# Editing a nanobody against PTS sugar transporter subunit IIA

The target is PTS sugar transporter subunit IIA from Hyphomicrobiales, possibly a single domain of it. The site is a mostly helical stretch toward its C-terminus, mixing hydrophobic and charged side chains.

Target sequence: MRFVDLFQSDDIILDHPADTGPAVLEAVSTHLSARSGADMETIRAALTIREDVGSTAINHGVAIPHARLGCVTAPAATFMRLARPIDFDALDGHPVDLVFAMIWPAMPKEHSLIGLAELCRLLREPPLLHWLREAASPREARMLLCCTAEIIAARDARTRQRVPARFSRPQPMPA

Starting binder, a 113-residue nanobody: QVQLQESGGGLVQAGGSLRLSCAASGNTFSIYMMGWYRQAPGKEREFVAAILRSGSTDYADSVKGRFTISRDNAKNTVYLQMNSLKPEDTAVYYCASNFREYWGQGTQVTVSS

Co-folded model of the target and the binder:
């Protein structure tokens, strides 16, 4: 299973009217409960506890609420575009309009870390966020996620075929 | 830069078929998705179908089972086979690459009742 397969068309919600952080967490927890079979209030509490440790808002109006749960047997995810950007306590001060929420089984811990890293790679592709903001339907948004994943895979394959560029030793950039 | 050229539109009776073509030229190495959109008079442009370089496809619910998107690897060309056409399929059909990055000029499809 590819990471993008966590976001099927019925896992994508466009122009959701939630206008506060708690309302967003409630909305994504309702969806994640339906997909995972786990109790909605248990999911909401776990996502809230994770947000209380430090906002999952990252750069450019994106938040990635996530948690590991003992009652979850398989990962579940939802992508939600908000009707209007909201304050999500982002360190960069940008309001959030794109929410990628994910839950994983409690073990193994590595699966949630790998999944978050794969999401961050997708979100760094310059056109993705713009196109997700413009998508007219969940099916269109899903195809854009899949297209972006194929672009990354093709680039990775080309890089592995080439000798590393001479004099090219840039420091890794934080997400 | 990528240029897209549609062809194959026209007038057809309900229940009939048409095949649209979209030829891509220019920097085709940068194309990972080709898609079809349509716009009826007075309506917003809507997604119809897309195909990834891998061959994966998806369709709007309104056309599933009637329309088939395909590609010709050698010609940088994508096709939309439209069967069992209905009057509500009447629209200008646009080809696009990588979602909405590049657009063709559009081709008219008219389905008479």
């Amino acid at each position: 299973m590819r990471f993008v397969d966590l976001f099927q068309s019925d896992d994508i919600i466009l122009d959701h009217p939630a206008d506060t952080g708690p309302a967003v967490l409630e909305a994504v927890s309702t969806h994640l409960s339906a997909r995972s079979g786990a109790d909605m209030e248990t999911i909401r509490a776990a996502l809230t506890i994770r947000e209380d440790v430090g906002s999952t808002a990252i750069n450019h109006g994106v938040a990635i609420p996530h948690a590991r749960l003992g009652c979850v047997t398989a990962p579940a995810a939802t992508f939600m575009r908000l009707a209007r950007p909201i304050d999500f306590d982002a360190l960069d001060g940008h309001p959030v309009d794109l929410v990628f929420a994910m839950i994983w089984p409690a073990m193994p811990k590595e699966h949630s870390l790998i999944g978050l890293a794969e999401l961050c790679r997708l979100l760094r592709e310059p056109p993705l966020l713009h196109w997700l903001r413009e998508a007219a339907s969940p099916r269109e948004a899903r195809m854009l996620l899949c297209c972006t994943a194929e672009i990354i895979a093709a680039r990775d394959a080309r890089t592995r075929q080439r000798v590393p560029a001479r004099f090219s030793r840039p420091q890794p950039m934080p997400a | 830069q990528v240029q897209l050229q549609e062809s194959g539109g026209g007038l057809v009776q309900a229940g009939g078929s048409l095949r649209l073509s979209c030829a891509a030229s220019g920097n085709t190495f940068s194309i990972y998705m080709m898609g079809w959109y349509r716009q009826a008079p007075g309506k917003e442009r809507e997604f119809v179908a897309a195909i990834l370089r891998s061959g994966s496809t998806d369709y709007a619910d309104s056309v599933k089972g009637r329309f088939t998107i395909s590609r010709d690897n050698a010609k940088n060309t994508v096709y939309l086979q439209m069967n069992s056409l209905k009057p509500e399929d009447t629209a200008v059909y646009y080809c696009a690459s990588n979602f909405r990055e590049y657009w063709g000029q559009g081709t008219q499809v008219t389905v008479s009742s």

Every structure and binding outcome here is computed rather than measured. Numbering is sequential along each chain, not by an antibody scheme. Each trial edits the best design so far, called the template.

## Trial 1

Problem: Tighter or looser binding after M33I in CDR1, with A50S and S56H in CDR2? The starting template has no reliable placement on the target, so its contacts are unknown.

Solution: Looser, by prediction. The variant cannot be placed reliably either, leaving the decline unexplained.

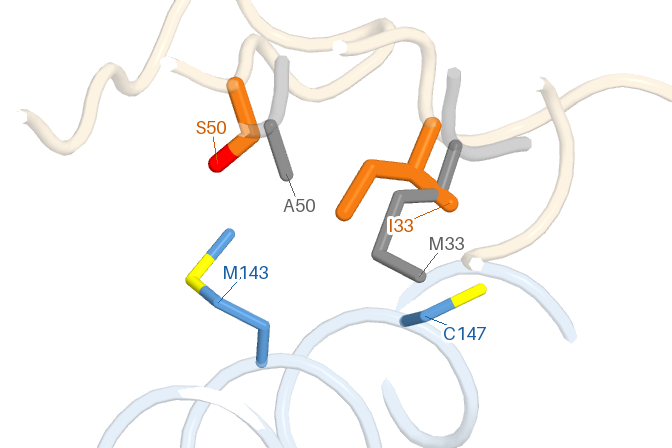
M33I and A50S near target Met143 and Cys147, with old side chains gray, new ones orange and target residues blue. Only one of the repeated predictions is pictured each time, with dashes for its possible hydrogen bonds; the text counts only contacts that most of the models share.

## Trial 2

Problem: What happens to binding with Y32R in CDR1, plus L52I and S54R in CDR2?

Solution: Predicted binding gets weaker. The edits add positive charge and reshape a hydrophobic side chain, but the pose remains uncertain and none can be blamed individually.

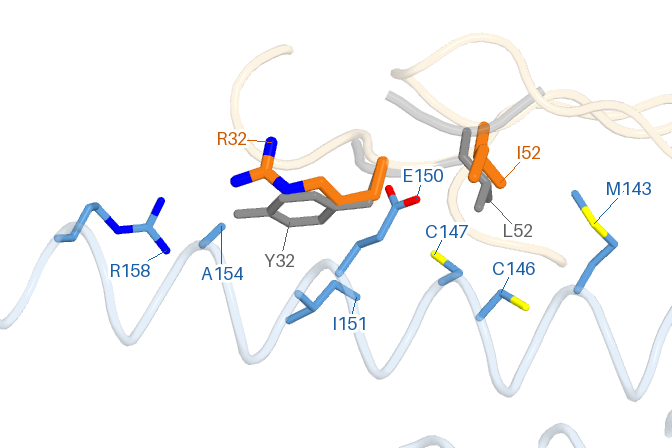
Y32R and L52I, with target residues including Met143, Cys147, Glu150 and Ile151.

## Trial 3

Problem: How does S54I, trading a small polar CDR2 side chain for a branched hydrophobic one, compare with the template?

Solution: It probably underperforms, according to the prediction. Serine's hydroxyl may be useful, but neither design has a dependable pose to show why.

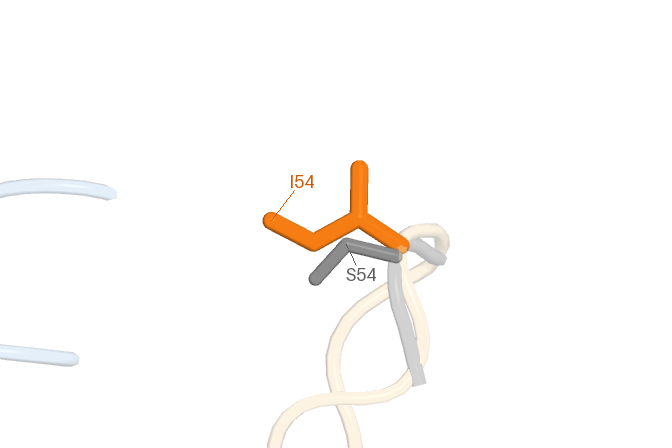
S54I, with the old binder laid onto the new pose and no target residue close enough to draw.

## Trial 4

Problem: Would combining Y32K, S54V and R100H, one edit in each CDR, give a better binder?

Solution: No, a worse one is predicted. With the placement still unresolved, contacts offer no explanation. The starting design remains the template.

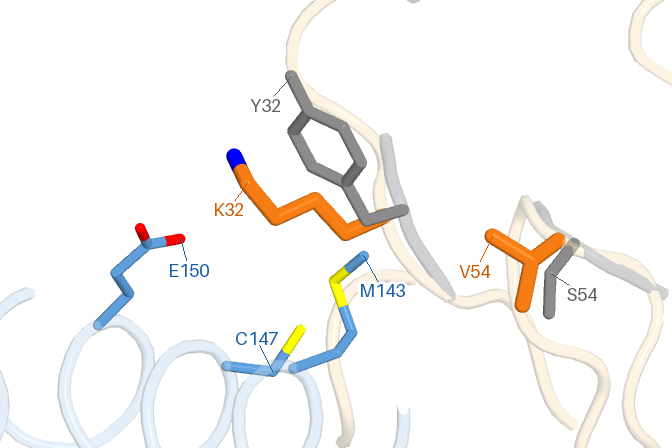
Y32K and S54V near target Met143, Cys147 and Glu150, with the old binder laid onto the new pose.

## Trial 5

Problem: Is Y32D, replacing an aromatic ring in CDR1 with a short acid, favourable for binding?

Solution: Yes, strongly favourable in the prediction, and it joins the template. A well-defined pose appears, with binder Asp32 resting against target Ile151. A small acidic side chain may fit here better than a bulky one, although that contact hardly explains so large a gain.

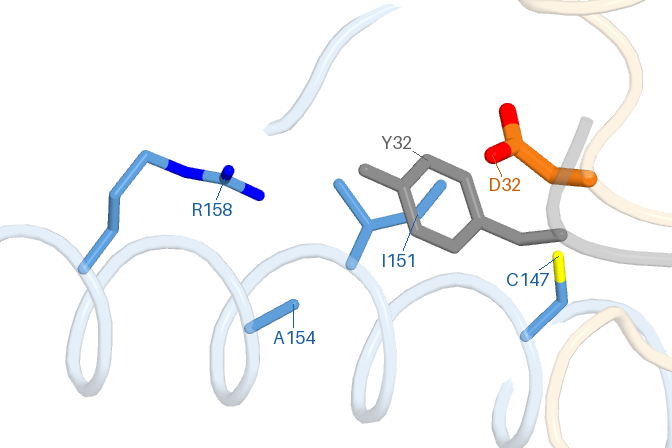
Y32D near target Cys147, Ile151, Ala154 and Arg158.

## Trial 6

Problem: Tighter or looser after D32Y, R100G and E101K? Binder Asp32 meets target Ile151. In CDR3, Arg100 lies against target Trp131, hydrogen-bonds to the Glu134 backbone and forms a salt bridge with Glu140, while binder Glu101 grazes Trp131.

Solution: Far looser, by prediction, and the pose becomes uncertain. Undoing Y32D and removing the salt bridge are both plausible causes, which this trial cannot separate.

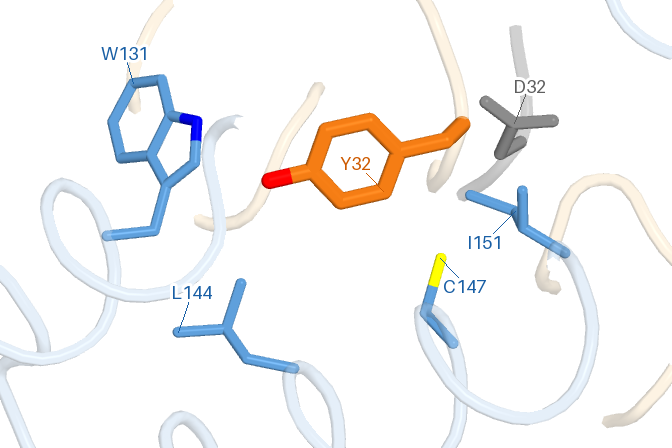
D32Y near target Trp131, Leu144, Cys147 and Ile151.

## Trial 7

Problem: What happens with F99G? In CDR3, Phe99 sits against target Trp131 and Leu144.

Solution: Modelled binding gets much weaker, with no trustworthy placement. Glycine removes the ring and frees the backbone, suggesting that this template depends on Phe99 to cover those hydrophobic residues.

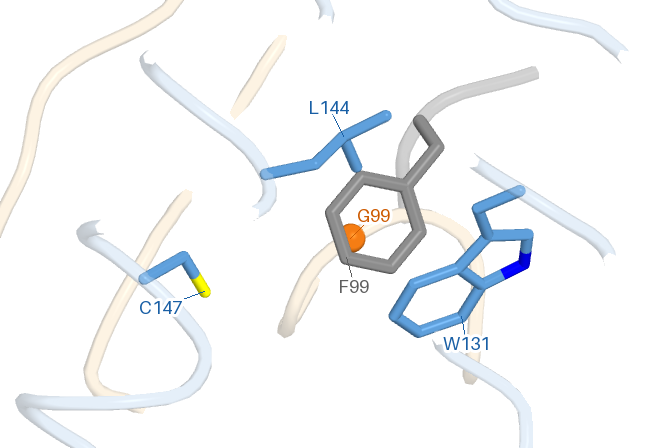
F99G near target Trp131, Leu144 and Cys147.

## Trial 8

Problem: How does a variant with S54I, S56W and R100K compare with the template? Both serines hydrogen-bond to target Glu150, and binder Arg100 engages target Trp131, Glu134 and Glu140.

Solution: It is expected to underperform by a wide margin, and its pose is unclear. Bulky replacements remove the serine hydroxyls, while lysine keeps arginine's charge without its broad hydrogen-bonding group. Any of these could contribute.

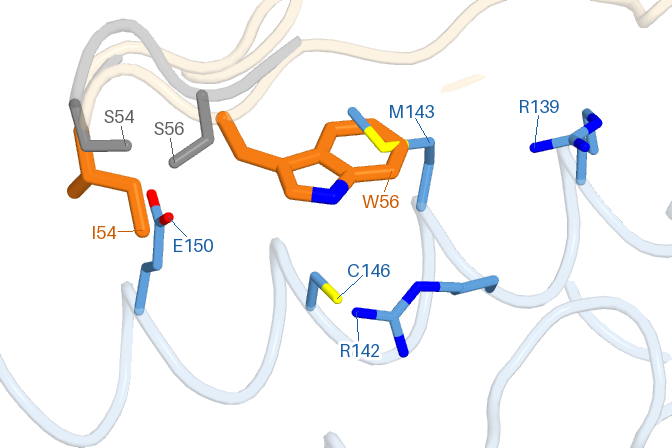
S56W and S54I laid onto the earlier pose, with target residues including Met143, Cys146 and Glu150.

## Trial 9

Problem: Would F99N give a better binder? It puts a polar amide where the CDR3 ring meets target Trp131 and Leu144.

Solution: No, the prediction is a far worse binder without a settled pose. Like glycine, asparagine probably fails to supply the hydrophobic cover this template needs.

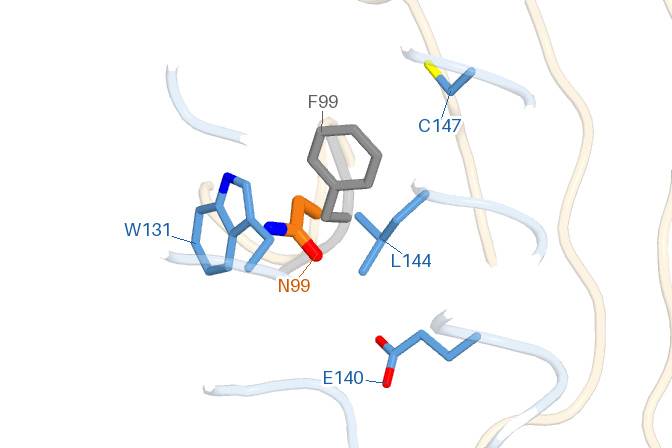
F99N laid onto the earlier pose, near target Trp131, Glu140, Leu144 and Cys147.

## Trial 10

Problem: Is E101D favourable? It shortens a CDR3 acid that only brushes target Trp131.

Solution: No, it is computed to be very unfavourable. Binder Asp101 brushes Trp131 just as glutamate does, so the contacts do not explain the loss.

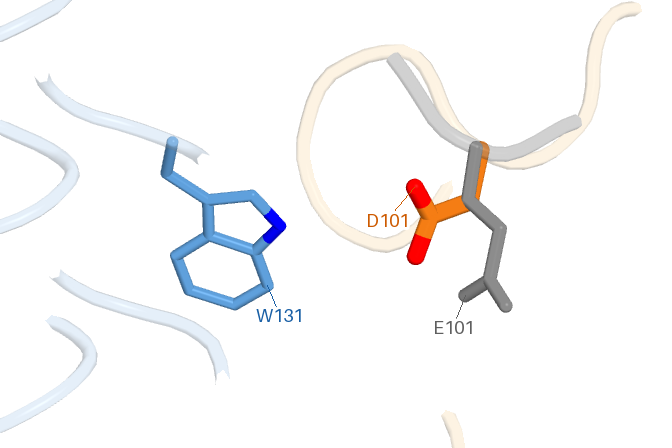
E101D beside target Trp131.

## Trial 11

Problem: Tighter or looser after L52R, S56R and T57S in CDR2? Leu52 nestles against target Met143, Cys146, Cys147 and Glu150. Binder Ser56 hydrogen-bonds to Glu150, and binder Thr57 skims Met143.

Solution: Much looser in the model, with no reliable pose. A long, charged arginine may suit leucine's largely hydrophobic seat poorly, though the other edits could also matter.

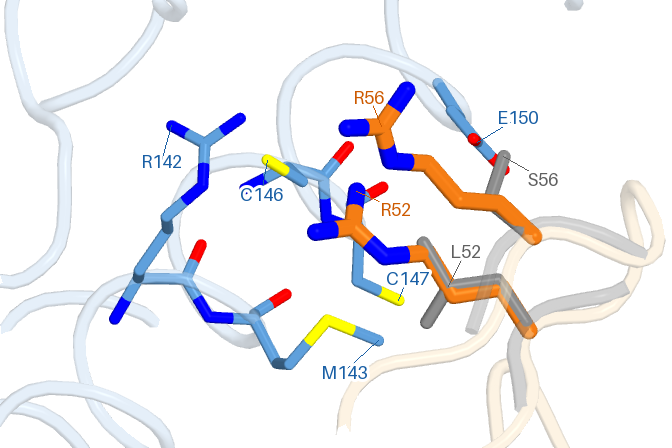
L52R and S56R laid onto the earlier pose, near target Arg142, Met143, Cys146, Cys147 and Glu150.

## Trial 12

Problem: What happens with F29D, M33Y and E101D? In CDR1, Phe29 has no consistent contact and Met33 lightly touches target Met143 and Cys147. Binder Glu101 grazes target Trp131.

Solution: Predicted binding improves, and all three edits enter the template. Binder Tyr33 presses against target Leu144, Asp29 still lacks a steady partner, and Asp101 lies near the similarly charged target Glu134. That glutamate gains contact with binder Phe99 but loses its backbone hydrogen bond to Arg100. Tyrosine's packing is a plausible benefit, but the gain belongs to the combination, which includes an edit that fares badly alone.

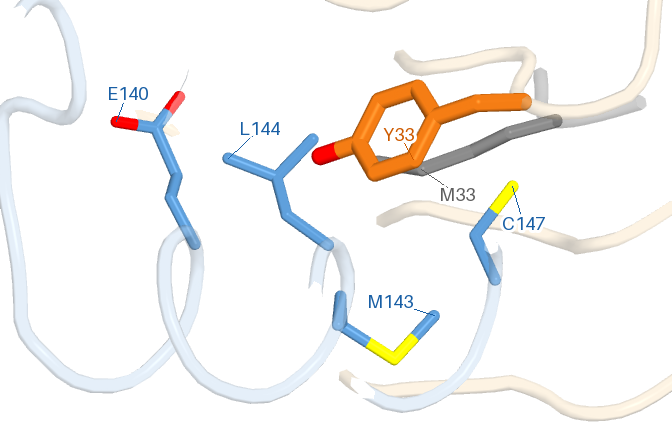
M33Y near target Glu140, Met143, Leu144 and Cys147.

## Trial 13

Problem: How does Y33H compare with the template, whose Tyr33 leans on target Leu144?

Solution: It probably falls far short, by prediction, and its placement is uncertain. Histidine's smaller, more polar ring may cover the leucine less well.

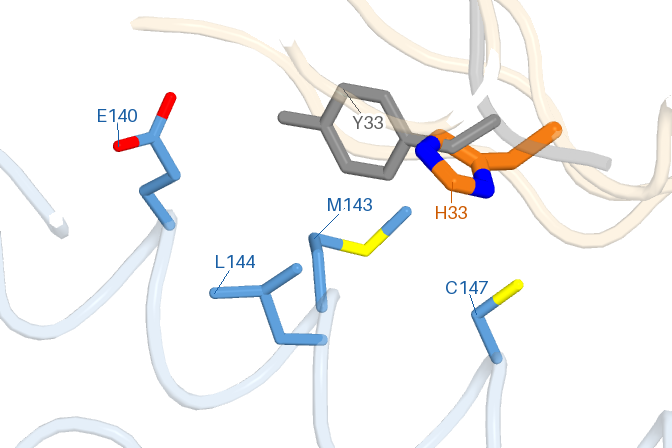
Y33H near target Glu140, Met143, Leu144 and Cys147.

## Trial 14

Problem: Would Y33D, exchanging the ring against target Leu144 for a carboxylate, give a better binder?

Solution: No, a much worse one is expected, with no clear pose. Aspartate is short and costly to bury, so this position likely prefers a large, mostly nonpolar surface.

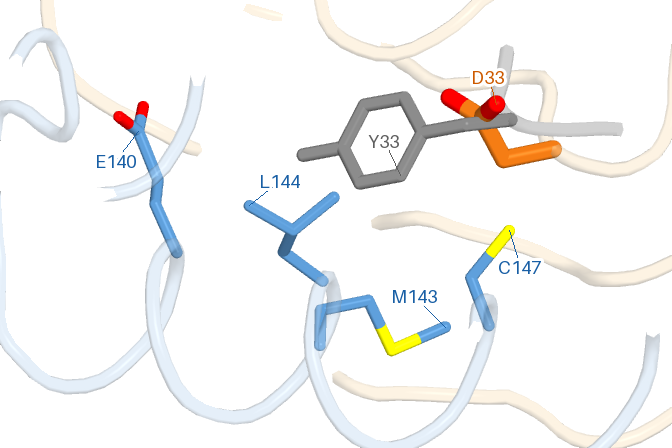
Y33D near target Glu140, Met143, Leu144 and Cys147.

## Trial 15

Problem: Is F99G favourable on the present template? Binder Phe99 now contacts target Trp131, Glu134, Ala135, Glu140 and Leu144.

Solution: Yes, favourable by prediction, and it is carried forward. Gly99 only skims Trp131 and Leu144, but packing appears elsewhere: binder Phe47 with target Arg139, binder Ala50 with target Met143, and binder Arg100 with target Glu134. The same edit is very costly in trial 7. Perhaps, with Tyr33 now covering Leu144, removing the ring lets the binder settle more fully onto the helix.

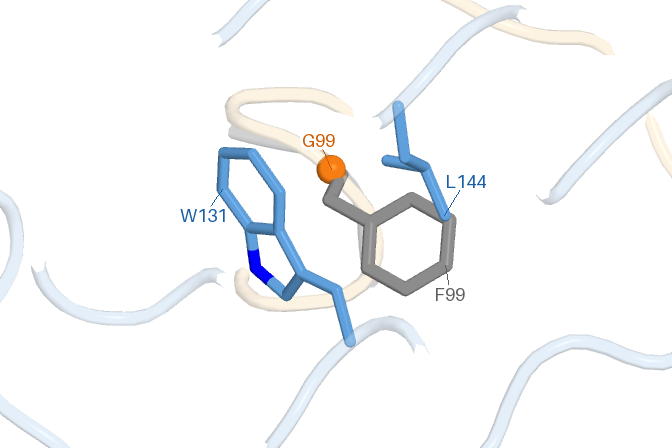
F99G near target Trp131 and Leu144, with the old binder laid onto the new pose.

## Trial 16

Problem: Tighter or looser after Y59W? In CDR2, Tyr59 makes glancing contact with target Arg139.

Solution: Neither, really: predicted binding is about the same, and the template stays. Trp59 touches Arg139 just as lightly, suggesting a peripheral position that accepts either ring.

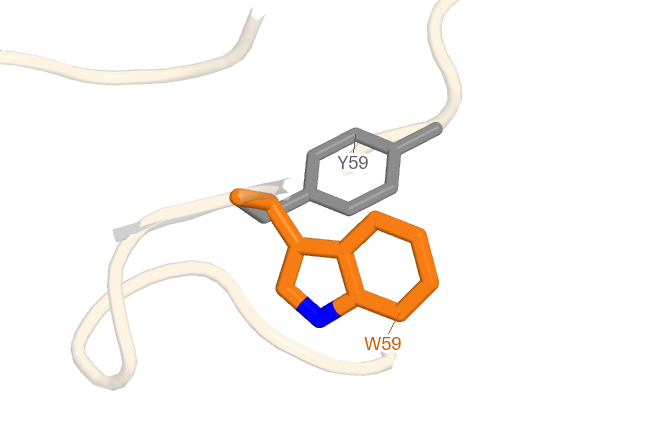
Y59W, with no target residue close enough to draw.

## Trial 17

Problem: What happens with R53T? In CDR2, Arg53 only just reaches target Glu150.

Solution: Computed binding gets far weaker, and the pose becomes unreliable. So light a contact does not explain the drop. Arginine may offer longer-range attraction to the glutamate or support the loop's shape.

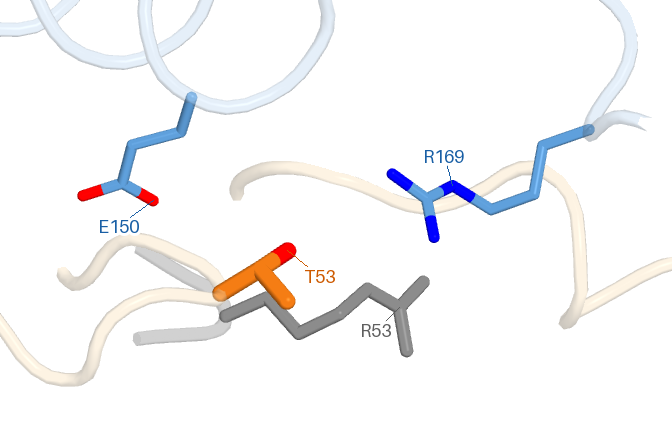
R53T laid onto the earlier pose, near target Glu150 and Arg169.

## The resulting design

The best design comes from trial 15 and carries F29D, Y32D, M33Y, F99G and E101D. It is predicted to bind far better than the start, with a confidently modelled interface.

Final sequence: QVQLQESGGGLVQAGGSLRLSCAASGNTDSIDYMGWYRQAPGKEREFVAAILRSGSTDYADSVKGRFTISRDNAKNTVYLQMNSLKPEDTAVYYCASNGRDYWGQGTQVTVSS

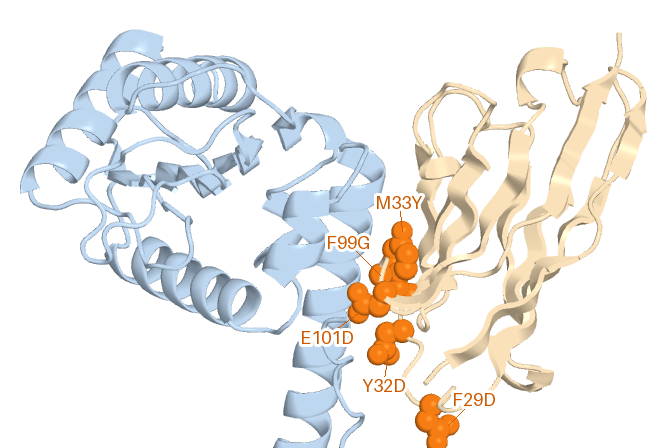
The final complex, with the target pale blue, the binder pale orange and side chains that differ from the start as orange spheres.

## What this target wants

The predictions favour hydrophobic cover at the centre of the site. Binder Tyr33 spreads its ring over target Met143, Leu144 and Cys147. Binder Leu52 covers Met143, Cys146, Cys147 and Glu150, and the binder's small Ala50 meets Met143. At one end, the short binder Asp32 rests on target Ile151.

Around that centre, they favour complementary polar groups. Target Glu140 takes a salt bridge from binder Arg100 and a hydrogen bond from framework Tyr37. Target Arg139 pairs with binder Asp58 and Asp61 and lies against Phe47, although binder Lys64 brings a like charge close. Binder Ser54 hydrogen-bonds to target Glu150, and binder Asp101 to target Trp131.

In the binder, the predictions argue against histidine or aspartate at 33, threonine at 53 and isoleucine at 54, and less directly against combinations that disturb Leu52 or Arg100. Enlarging Tyr59 to tryptophan gains nothing. Gly99 and Asp101 are costly when added to Y32D alone, and appear in improved designs only alongside Asp29 and Tyr33, so they are best carried together with those CDR1 residues.